# Side-chain swaps in a minibinder against ribosomal protein S1

The surface covered by the binder was a patch of strands, loops and a short helix on 30S ribosomal protein S1 from Gimesia chilikensis, or possibly one domain of it. Aromatic side chains lay there among polar groups and accessible backbone. Every structure and binding outcome described here was computed, and none was measured.

Target sequence: MHTGDQVTCRITETGSWGAYAETNQEETVFINFNELSWSRIRTTEEVVNVGDRVQLQIMDAPTYERACYLGSLKRVVSAERPDFPEAYQVGSFHQATVERLGRDILFARLPQGPIVGARLPESHRLQPGDQIRVKLTSVDSECNRIIAELTFATADNKTESGAAE

Starting binder, 64 residues in three helices: MSREEEIEKALSIVKEIAELNGLDSDYMVEGFKKGDRTLLEFIKSEYKEYKKGYSLILKVFLNR

Folding the sequences together gives this model.
Amino acid sequence: MHTGDQVTCRITETGSWGAYAETNQEETVFINFNELSWSRIRTTEEVVNVGDRVQLQIMDAPTYERACYLGSLKRVVSAERPDFPEAYQVGSFHQATVERLGRDILFARLPQGPIVGARLPESHRLQPGDQIRVKLTSVDSECNRIIAELTFATADNKTESGAAE
Amino acid sequence: MSREEEIEKALSIVKEIAELNGLDSDYMVEGFKKGDRTLLEFIKSEYKEYKKGYSLILKVFLNR
């Protein structure tokens, strides 16, 4: 198999971070969680289940550290990534809507766009639906992964007197 | 660092990675303890943000 080949595989194992598959030649292919769909998914099982036969694009051959091929399901379904706004660059500031709060990390949606992850302050009162402002510190449009720093104020902040940080 | 400290640190890293990717961190930790090897392959697929913890995570996984 060569990079770029499209091959039929059977899903042999699913896990939280991706899925393993096998070719008819018993070659092992791993599908990274971020290669399952161009859309944000919560679980691998939303897209594939053990025993499924899927067509994969081969993305990389085995290395001395990784004994399997890397494959993509999303690139077979759609050869091109969705439009990614040019404004989403490292260092840029954006307003986002909180969608979920983990223990130490919030997840928020950028306008018409991807989910961004940011570390929560130790003391916060944020809830889903809140508007926040973020500064992007890492952008990986291929993996639907953006990391940001939460800022305490929007560009049009209200009077700060009487408002704690 | 003691083995108990290594385990706790590795699980903390797994939780952080799960939260950054919008996954249920408790569920991910339980999967890791039960041998969900896909985290290891995910990290090896050159997800550079998480490579710093890989050696510890692998050590704890192999000795679970």

Each design introduced two swaps into the incumbent, the best binder up to that point, and was compared with it.

## Design 1

E16L replaced a first-helix glutamate that had no steady target contact. E41F replaced a third-helix glutamate that hydrogen-bonded to target Tyr20 and lay against Phe30 and Cys68. The pair was predicted to diminish binding sharply and was discarded. No reliable pose emerged, perhaps because a phenyl ring at 41 added bulk and could not supply the hydrogen bond.

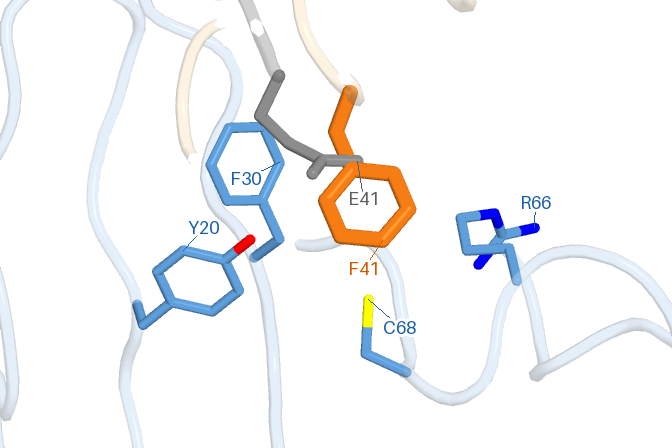
E41F is shown near target Tyr20, Phe30 and Cys68, with the old side chain gray, the new one orange and target residues blue. In every panel, a dashed line is a polar contact in that particular model; only those that persist from model to model count as bonds in the text.

## Design 2

L39A shortened a third-helix leucine resting on target Trp17, while F42Y added a hydroxyl to a ring that touched target Trp17 and Phe33. Computed binding went up, and this design became the incumbent. Ala39 still reached Trp17. Tyr42 left Phe33, packed against Trp17, Phe30, Asn32 and Asn34, and hydrogen-bonded to Asn34, which also gained a backbone hydrogen bond with binder Asn21. Tyrosine plausibly suited this meeting of aromatic rings and amides, although the swaps were not tested separately.

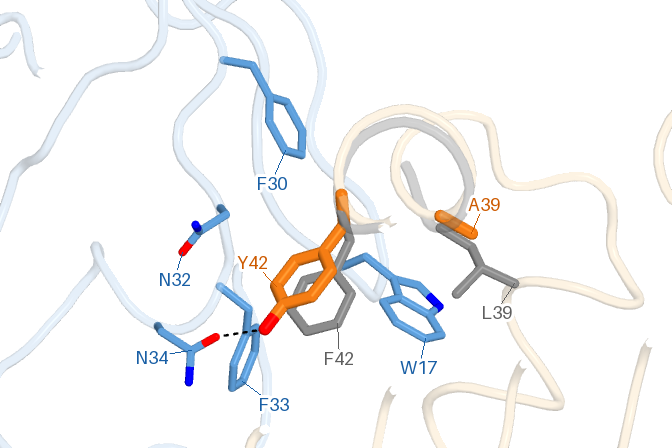
F42Y and L39A are shown with target Trp17, Phe30, Asn32, Phe33 and Asn34.

## Design 3

L23S and D36L altered the binder's loops. Leu23 had covered target Trp17 and Phe33, and Asp36 had sat against target Gly15 while hydrogen-bonding to Ser16 and its backbone. The modelled interaction got much weaker, so neither swap was kept. The binder could not be placed with confidence. Removing nonpolar cover from aromatic rings and putting leucine beside a polar loop could both have contributed.

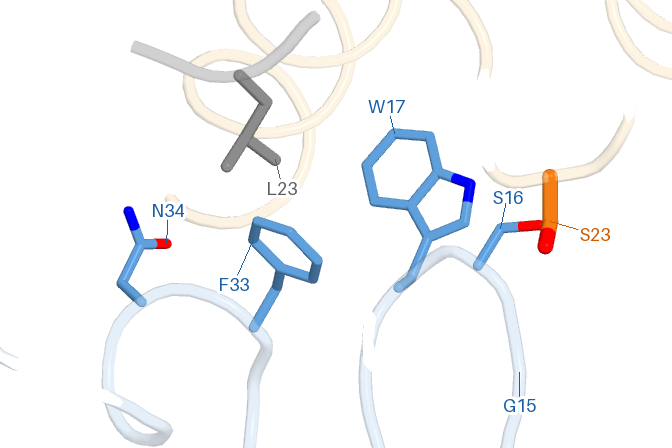
L23S is overlaid on the earlier pose near target Trp17 and Phe33.

## Design 4

M28F changed a second-helix methionine that touched target Ser16, Trp17 and Phe33, with a backbone hydrogen bond to Trp17. E41H changed the glutamate bonded to target Tyr20. Together they were predicted to be very harmful and were dropped. Both new residues retained the old contacts, and His41 also reached target Arg66, but binder Ala18 and Leu23 lost Trp17 and Asn21 lost its bond to Asn34. The rigid rings may have displaced their neighbors.

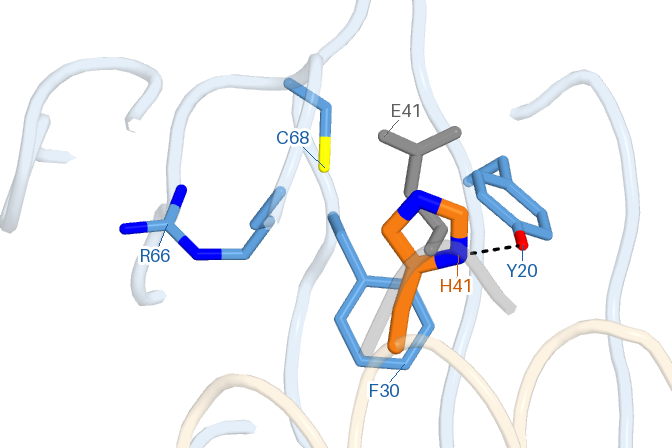
E41H is shown among target Tyr20, Phe30, Arg66 and Cys68.

## Design 5

D36N neutralized the aspartate bonded to target Ser16, and A39M lengthened the alanine against target Trp17. Computed binding fell steeply, leaving the incumbent in place. Asn36 touched Gly15 without bonding to Ser16. Met39 stayed on Trp17, while binder Tyr27 made new contacts with target Phe33 and Thr44. Extra bulk at 39 may have altered how the binder sat, though this pair alone could not assign blame.

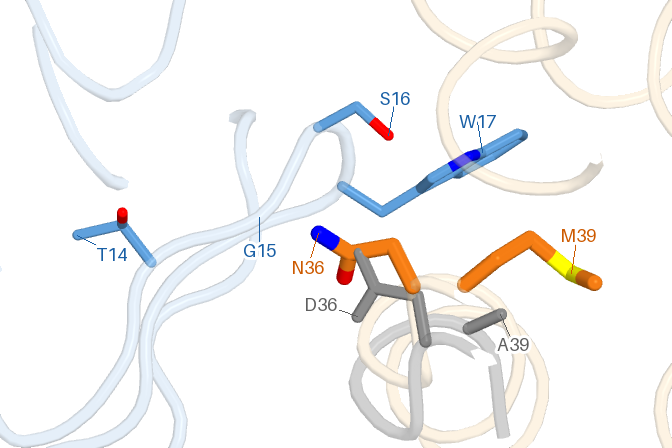
D36N and A39M are shown beside target Gly15, Ser16 and Trp17.

## Design 6

Both swaps lay in the third helix. T38S removed a methyl from a threonine that touched target Gly15, Trp17, Gly18, Tyr20 and Phe30 and bonded to the Trp17 backbone. E46L replaced a glutamate bonded to target Asn32. The combination was predicted to boost binding and was carried forward. Ser38 kept the backbone bond and touched only Trp17 and Phe30, while Leu46 had no steady contact. Binder Arg37 gained a backbone hydrogen bond with target Tyr20, suggesting that the smaller serine let the helix settle differently.

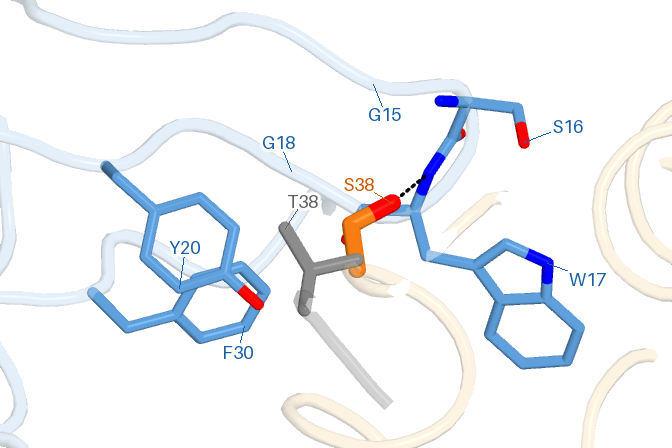
T38S is shown with target Gly15, Trp17, Gly18, Tyr20 and Phe30.

## Design 7

L23F enlarged the loop leucine on target Trp17 and Phe33, and Y47L replaced a third-helix tyrosine touching target Glu65. This design was set aside because its modelled interaction was far weaker. Both residues kept their partners, but Phe23 also reached target Asn34, whose backbone hydrogen bond with binder Asn21 disappeared. The larger ring may have crowded that site.

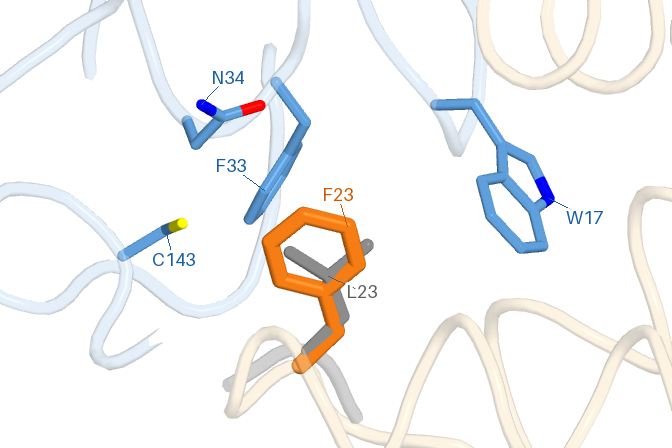
L23F is shown near target Trp17, Phe33 and Asn34, with the old binder overlaid on the new pose.

## Design 8

L20E replaced a first-helix leucine that only grazed target Ile105 and Arg145. G53S replaced a third-helix glycine with no steady target contact. The swaps were predicted to be helpful, and the design became the incumbent. Neither new residue engaged the target steadily, and binder Ala18 and Glu19 lost packing on target Trp17 and Phe107, respectively. The contacts did not explain the gain. A more polar surface or a steadier helix might have mattered.

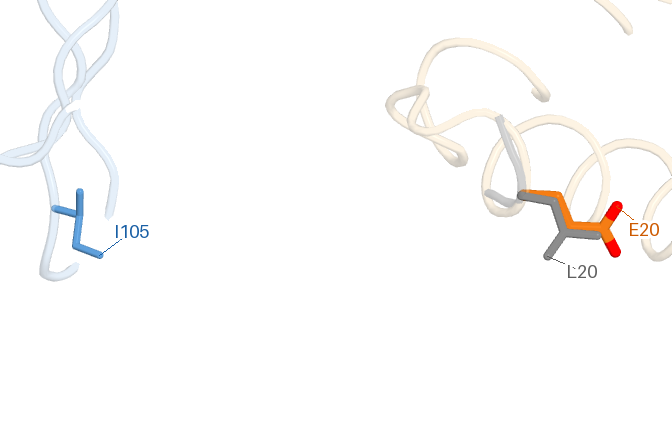
L20E is shown near target Ile105.

## Design 9

M28P and A39P put prolines in the second and third helices, where methionine had touched target Ser16, Trp17 and Phe33 and alanine had touched Trp17. Computed binding went down drastically, and both were rejected. No dependable pose was found. Proline lacks a backbone amide hydrogen and probably disturbed the helices flanking Trp17.

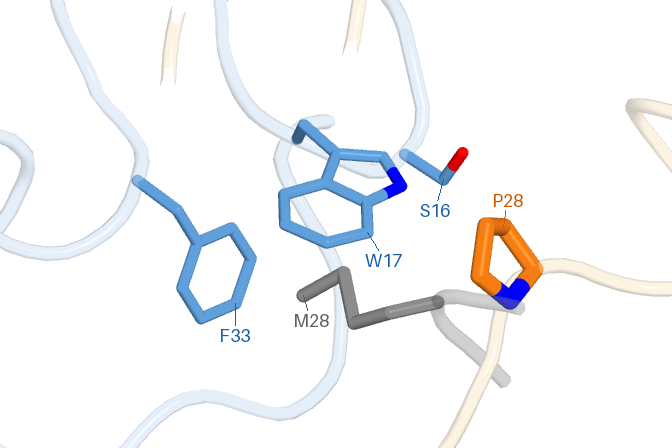
M28P is overlaid on the earlier pose beside target Ser16, Trp17 and Phe33.

## Design 10

D36Q lengthened and neutralized the residue bonded to target Ser16. R37L removed an arginine that formed a salt bridge with target Glu13 and had both packing and a backbone bond with Tyr20. Predicted to diminish binding greatly, the pair was not retained. The pose shifted, with Gln36 merely brushing target Trp17 and Phe30, Leu37 resting on Phe30, and binder Ser38 losing its bond to the Trp17 backbone. These polar contacts together had probably held the start of the third helix in register.

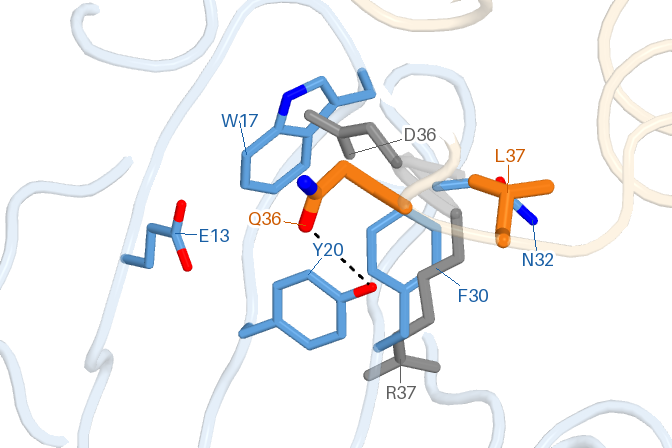
D36Q and R37L are shown with target Glu13, Trp17, Tyr20 and Phe30, with the old binder overlaid on the new pose.

## Design 11

D36N again replaced the aspartate on target Gly15 and Ser16, now alongside E41T at the glutamate touching target Tyr20, Phe30 and Cys68. Computed binding was essentially unchanged, and the incumbent stood. Asn36 again lacked the Ser16 bonds. Thr41 lost Cys68 but kept Phe30 and the Tyr20 hydrogen bond. The Ser16 bonds therefore seemed dispensable here, pointing toward Met39 as the larger problem in design 5, although the backgrounds differed.

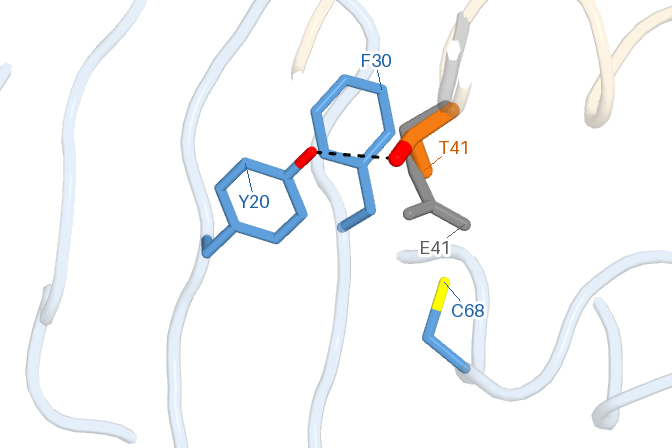
E41T is shown with target Tyr20, Phe30 and Cys68, with the old binder overlaid on the new pose.

## Design 12

N21T changed the first-helix asparagine that had a backbone bond with target Asn34, and R37N shortened the arginine paired with target Glu13. The modelled interaction got weaker, so the swaps were dropped. Thr21 hardly reached Asn34. Asn37 preserved the backbone bond with target Tyr20 but lost the salt bridge and packing. Either position could have accounted for the decline.

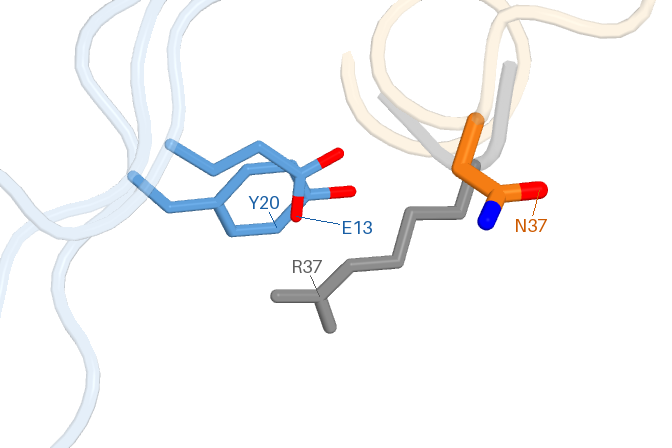
R37N is shown beside target Glu13 and Tyr20.

## Design 13

A18P in the first helix and F32W in the second replaced residues that only skimmed target Trp17. A large fall in computed binding ruled the design out. Pro18 touched target Asn34 and Trp32 packed on Trp17, but binder Asn21, Leu23 and Met28 lost contacts with Asn34, Trp17 and Ser16, respectively. A distorted helix or the larger ring may have rearranged the interface.

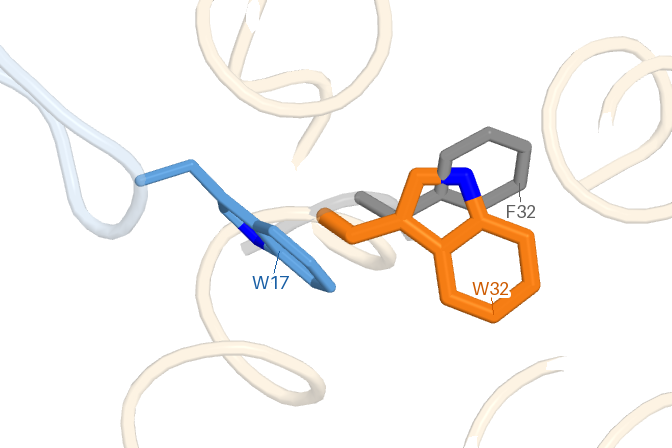
F32W is shown next to target Trp17.

## Design 14

E41R reversed the charge of the residue bonded to target Tyr20. Y42D replaced the ring spanning target Trp17, Phe30, Asn32 and Asn34. The pair was predicted to be severely harmful and was discarded. The binder had no well-defined placement. Aspartate probably could not replace the aromatic packing, and Arg41 may have been repelled by nearby target Arg66.

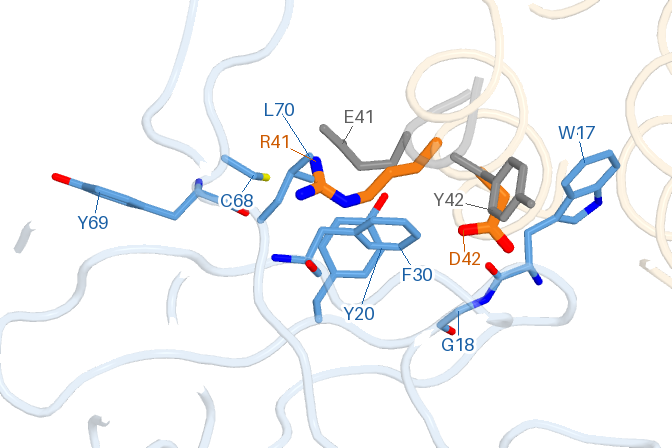
E41R and Y42D are overlaid on the earlier pose near target Trp17, Tyr20, Phe30 and Cys68.

## Design 15

A18N enlarged the alanine at the edge of target Trp17, and E41A truncated the glutamate on target Tyr20, Phe30 and Cys68. The modelled interaction weakened greatly, and the incumbent remained. Asn18 made no steady contact. Ala41 touched Tyr20 and Phe30 but lacked the hydrogen bond that threonine had preserved, a plausible cost. The contacts lost elsewhere matched those in design 13, so changing Ala18 may also have mattered.

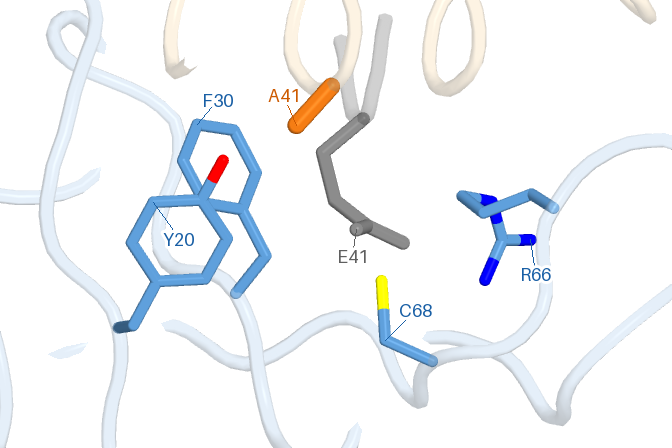
E41A is shown among target Tyr20, Phe30, Arg66 and Cys68.

## Design 16

Y27W enlarged a second-helix tyrosine on target Ser16, while S45H enlarged a third-helix serine on target Leu70. Computed binding went far down, and neither was kept. No trustworthy pose resulted, leaving crowding at either site a tentative explanation.

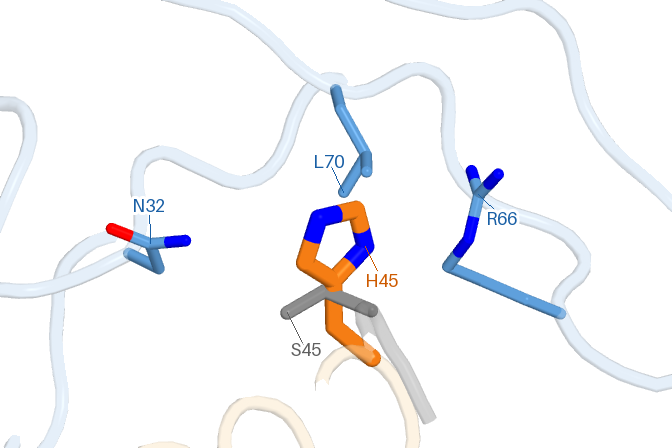
S45H is overlaid on the earlier pose near target Asn32, Arg66 and Leu70.

## Design 17

S38V replaced the serine bonded to the target Trp17 backbone, and Y42P replaced the tyrosine packed on target Trp17 and Phe30 and bonded to Asn34. The swaps were predicted to diminish binding severely and were rejected. The pose was uncertain. Both hydroxyls and an aromatic ring had gone, and proline probably disrupted the third helix.

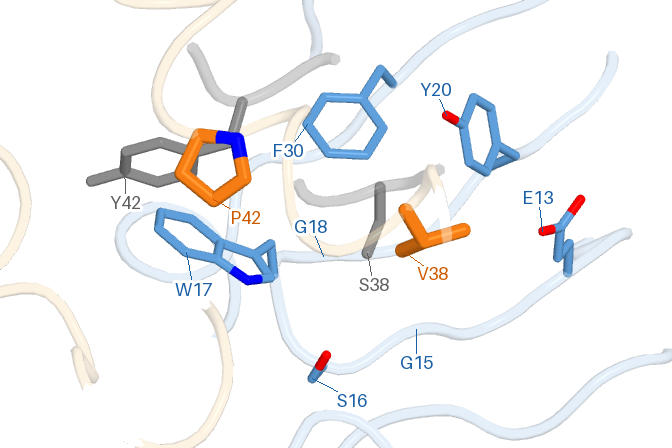
S38V and Y42P are overlaid on the earlier pose near target Ser16, Trp17, Tyr20 and Phe30.

## Design 18

L23V shortened the leucine on target Trp17 and Phe33, and E41V replaced the glutamate bonded to target Tyr20. With a much weaker modelled interaction, this design was not adopted. Val23 reached only Phe33. Val41 touched Tyr20, Phe30 and Arg66 without a hydrogen bond. Since the similarly shaped threonine had been tolerated, a polar group at 41 seemed useful, though the shortened residue at 23 confounded the comparison.

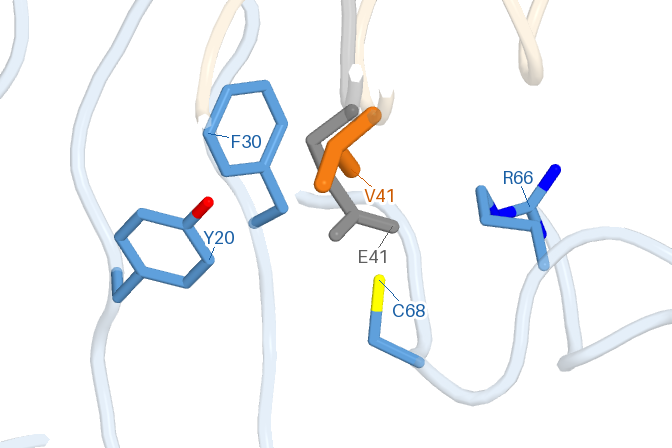
E41V is shown among target Tyr20, Phe30, Arg66 and Cys68.

## Design 19

D36T changed the loop aspartate on target Gly15 and Ser16, and S45I changed the serine on target Leu70. Computed binding dropped sharply, and the incumbent was retained. No convincing pose was obtained. Both new side chains branched close to the backbone and may have fitted these sites poorly.

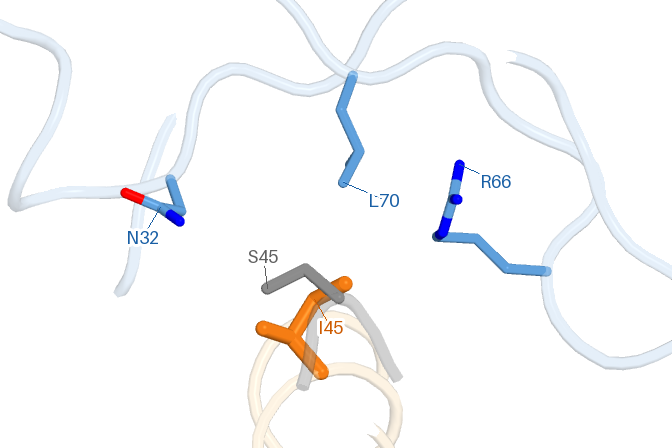
S45I is overlaid on the earlier pose near target Asn32, Arg66 and Leu70.

## The final binder

Design 8 was the best overall, combining L39A, F42Y, T38S, E46L, L20E and G53S. It had a confidently modelled interface and was predicted to bind far better than the starting binder.

Final sequence: MSREEEIEKALSIVKEIAEENGLDSDYMVEGFKKGDRSALEYIKSLYKEYKKSYSLILKVFLNR

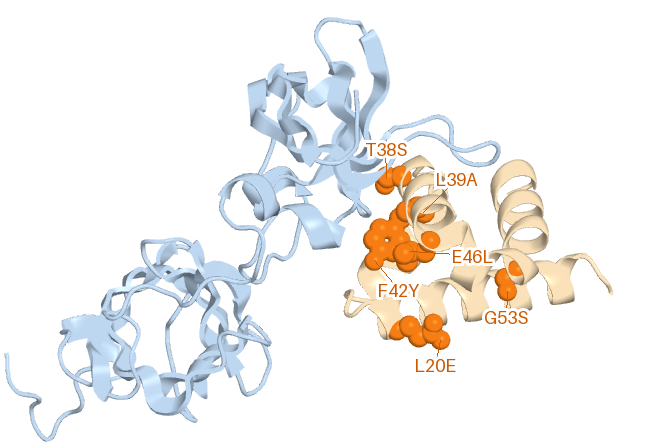
The final complex is shown with the target pale blue, the binder pale orange and side chains that differ from the start as orange spheres.

## What the predictions favored

The predictions favored a binder that surrounded target Trp17 with closely fitting side chains: Val14, Leu23, Met28, a small Ala39 and Tyr42, whose ring also covered target Phe30 and whose hydroxyl suited Asn34. Binder Asn21 supplied a backbone bond with Asn34 that many poorer designs lost.

Along the third helix, they favored Arg37 opposite target Glu13, a small hydroxyl at 38 for the Trp17 backbone, glutamate or threonine at 41 to bond with target Tyr20, and a small Ser45 against target Leu70. In the preceding loop, position 36 accommodated aspartate or, in one background, asparagine.

Designs fared poorly in the predictions when they carried helical prolines, rings at 23 or 28, shorter residues at 23, nonpolar residues at 41, or added bulk at 39 or 45. Because swaps always came in pairs, these preferences remained inferences, but preserving the fit around target Trp17 and its polar rim appeared more useful than adding contacts.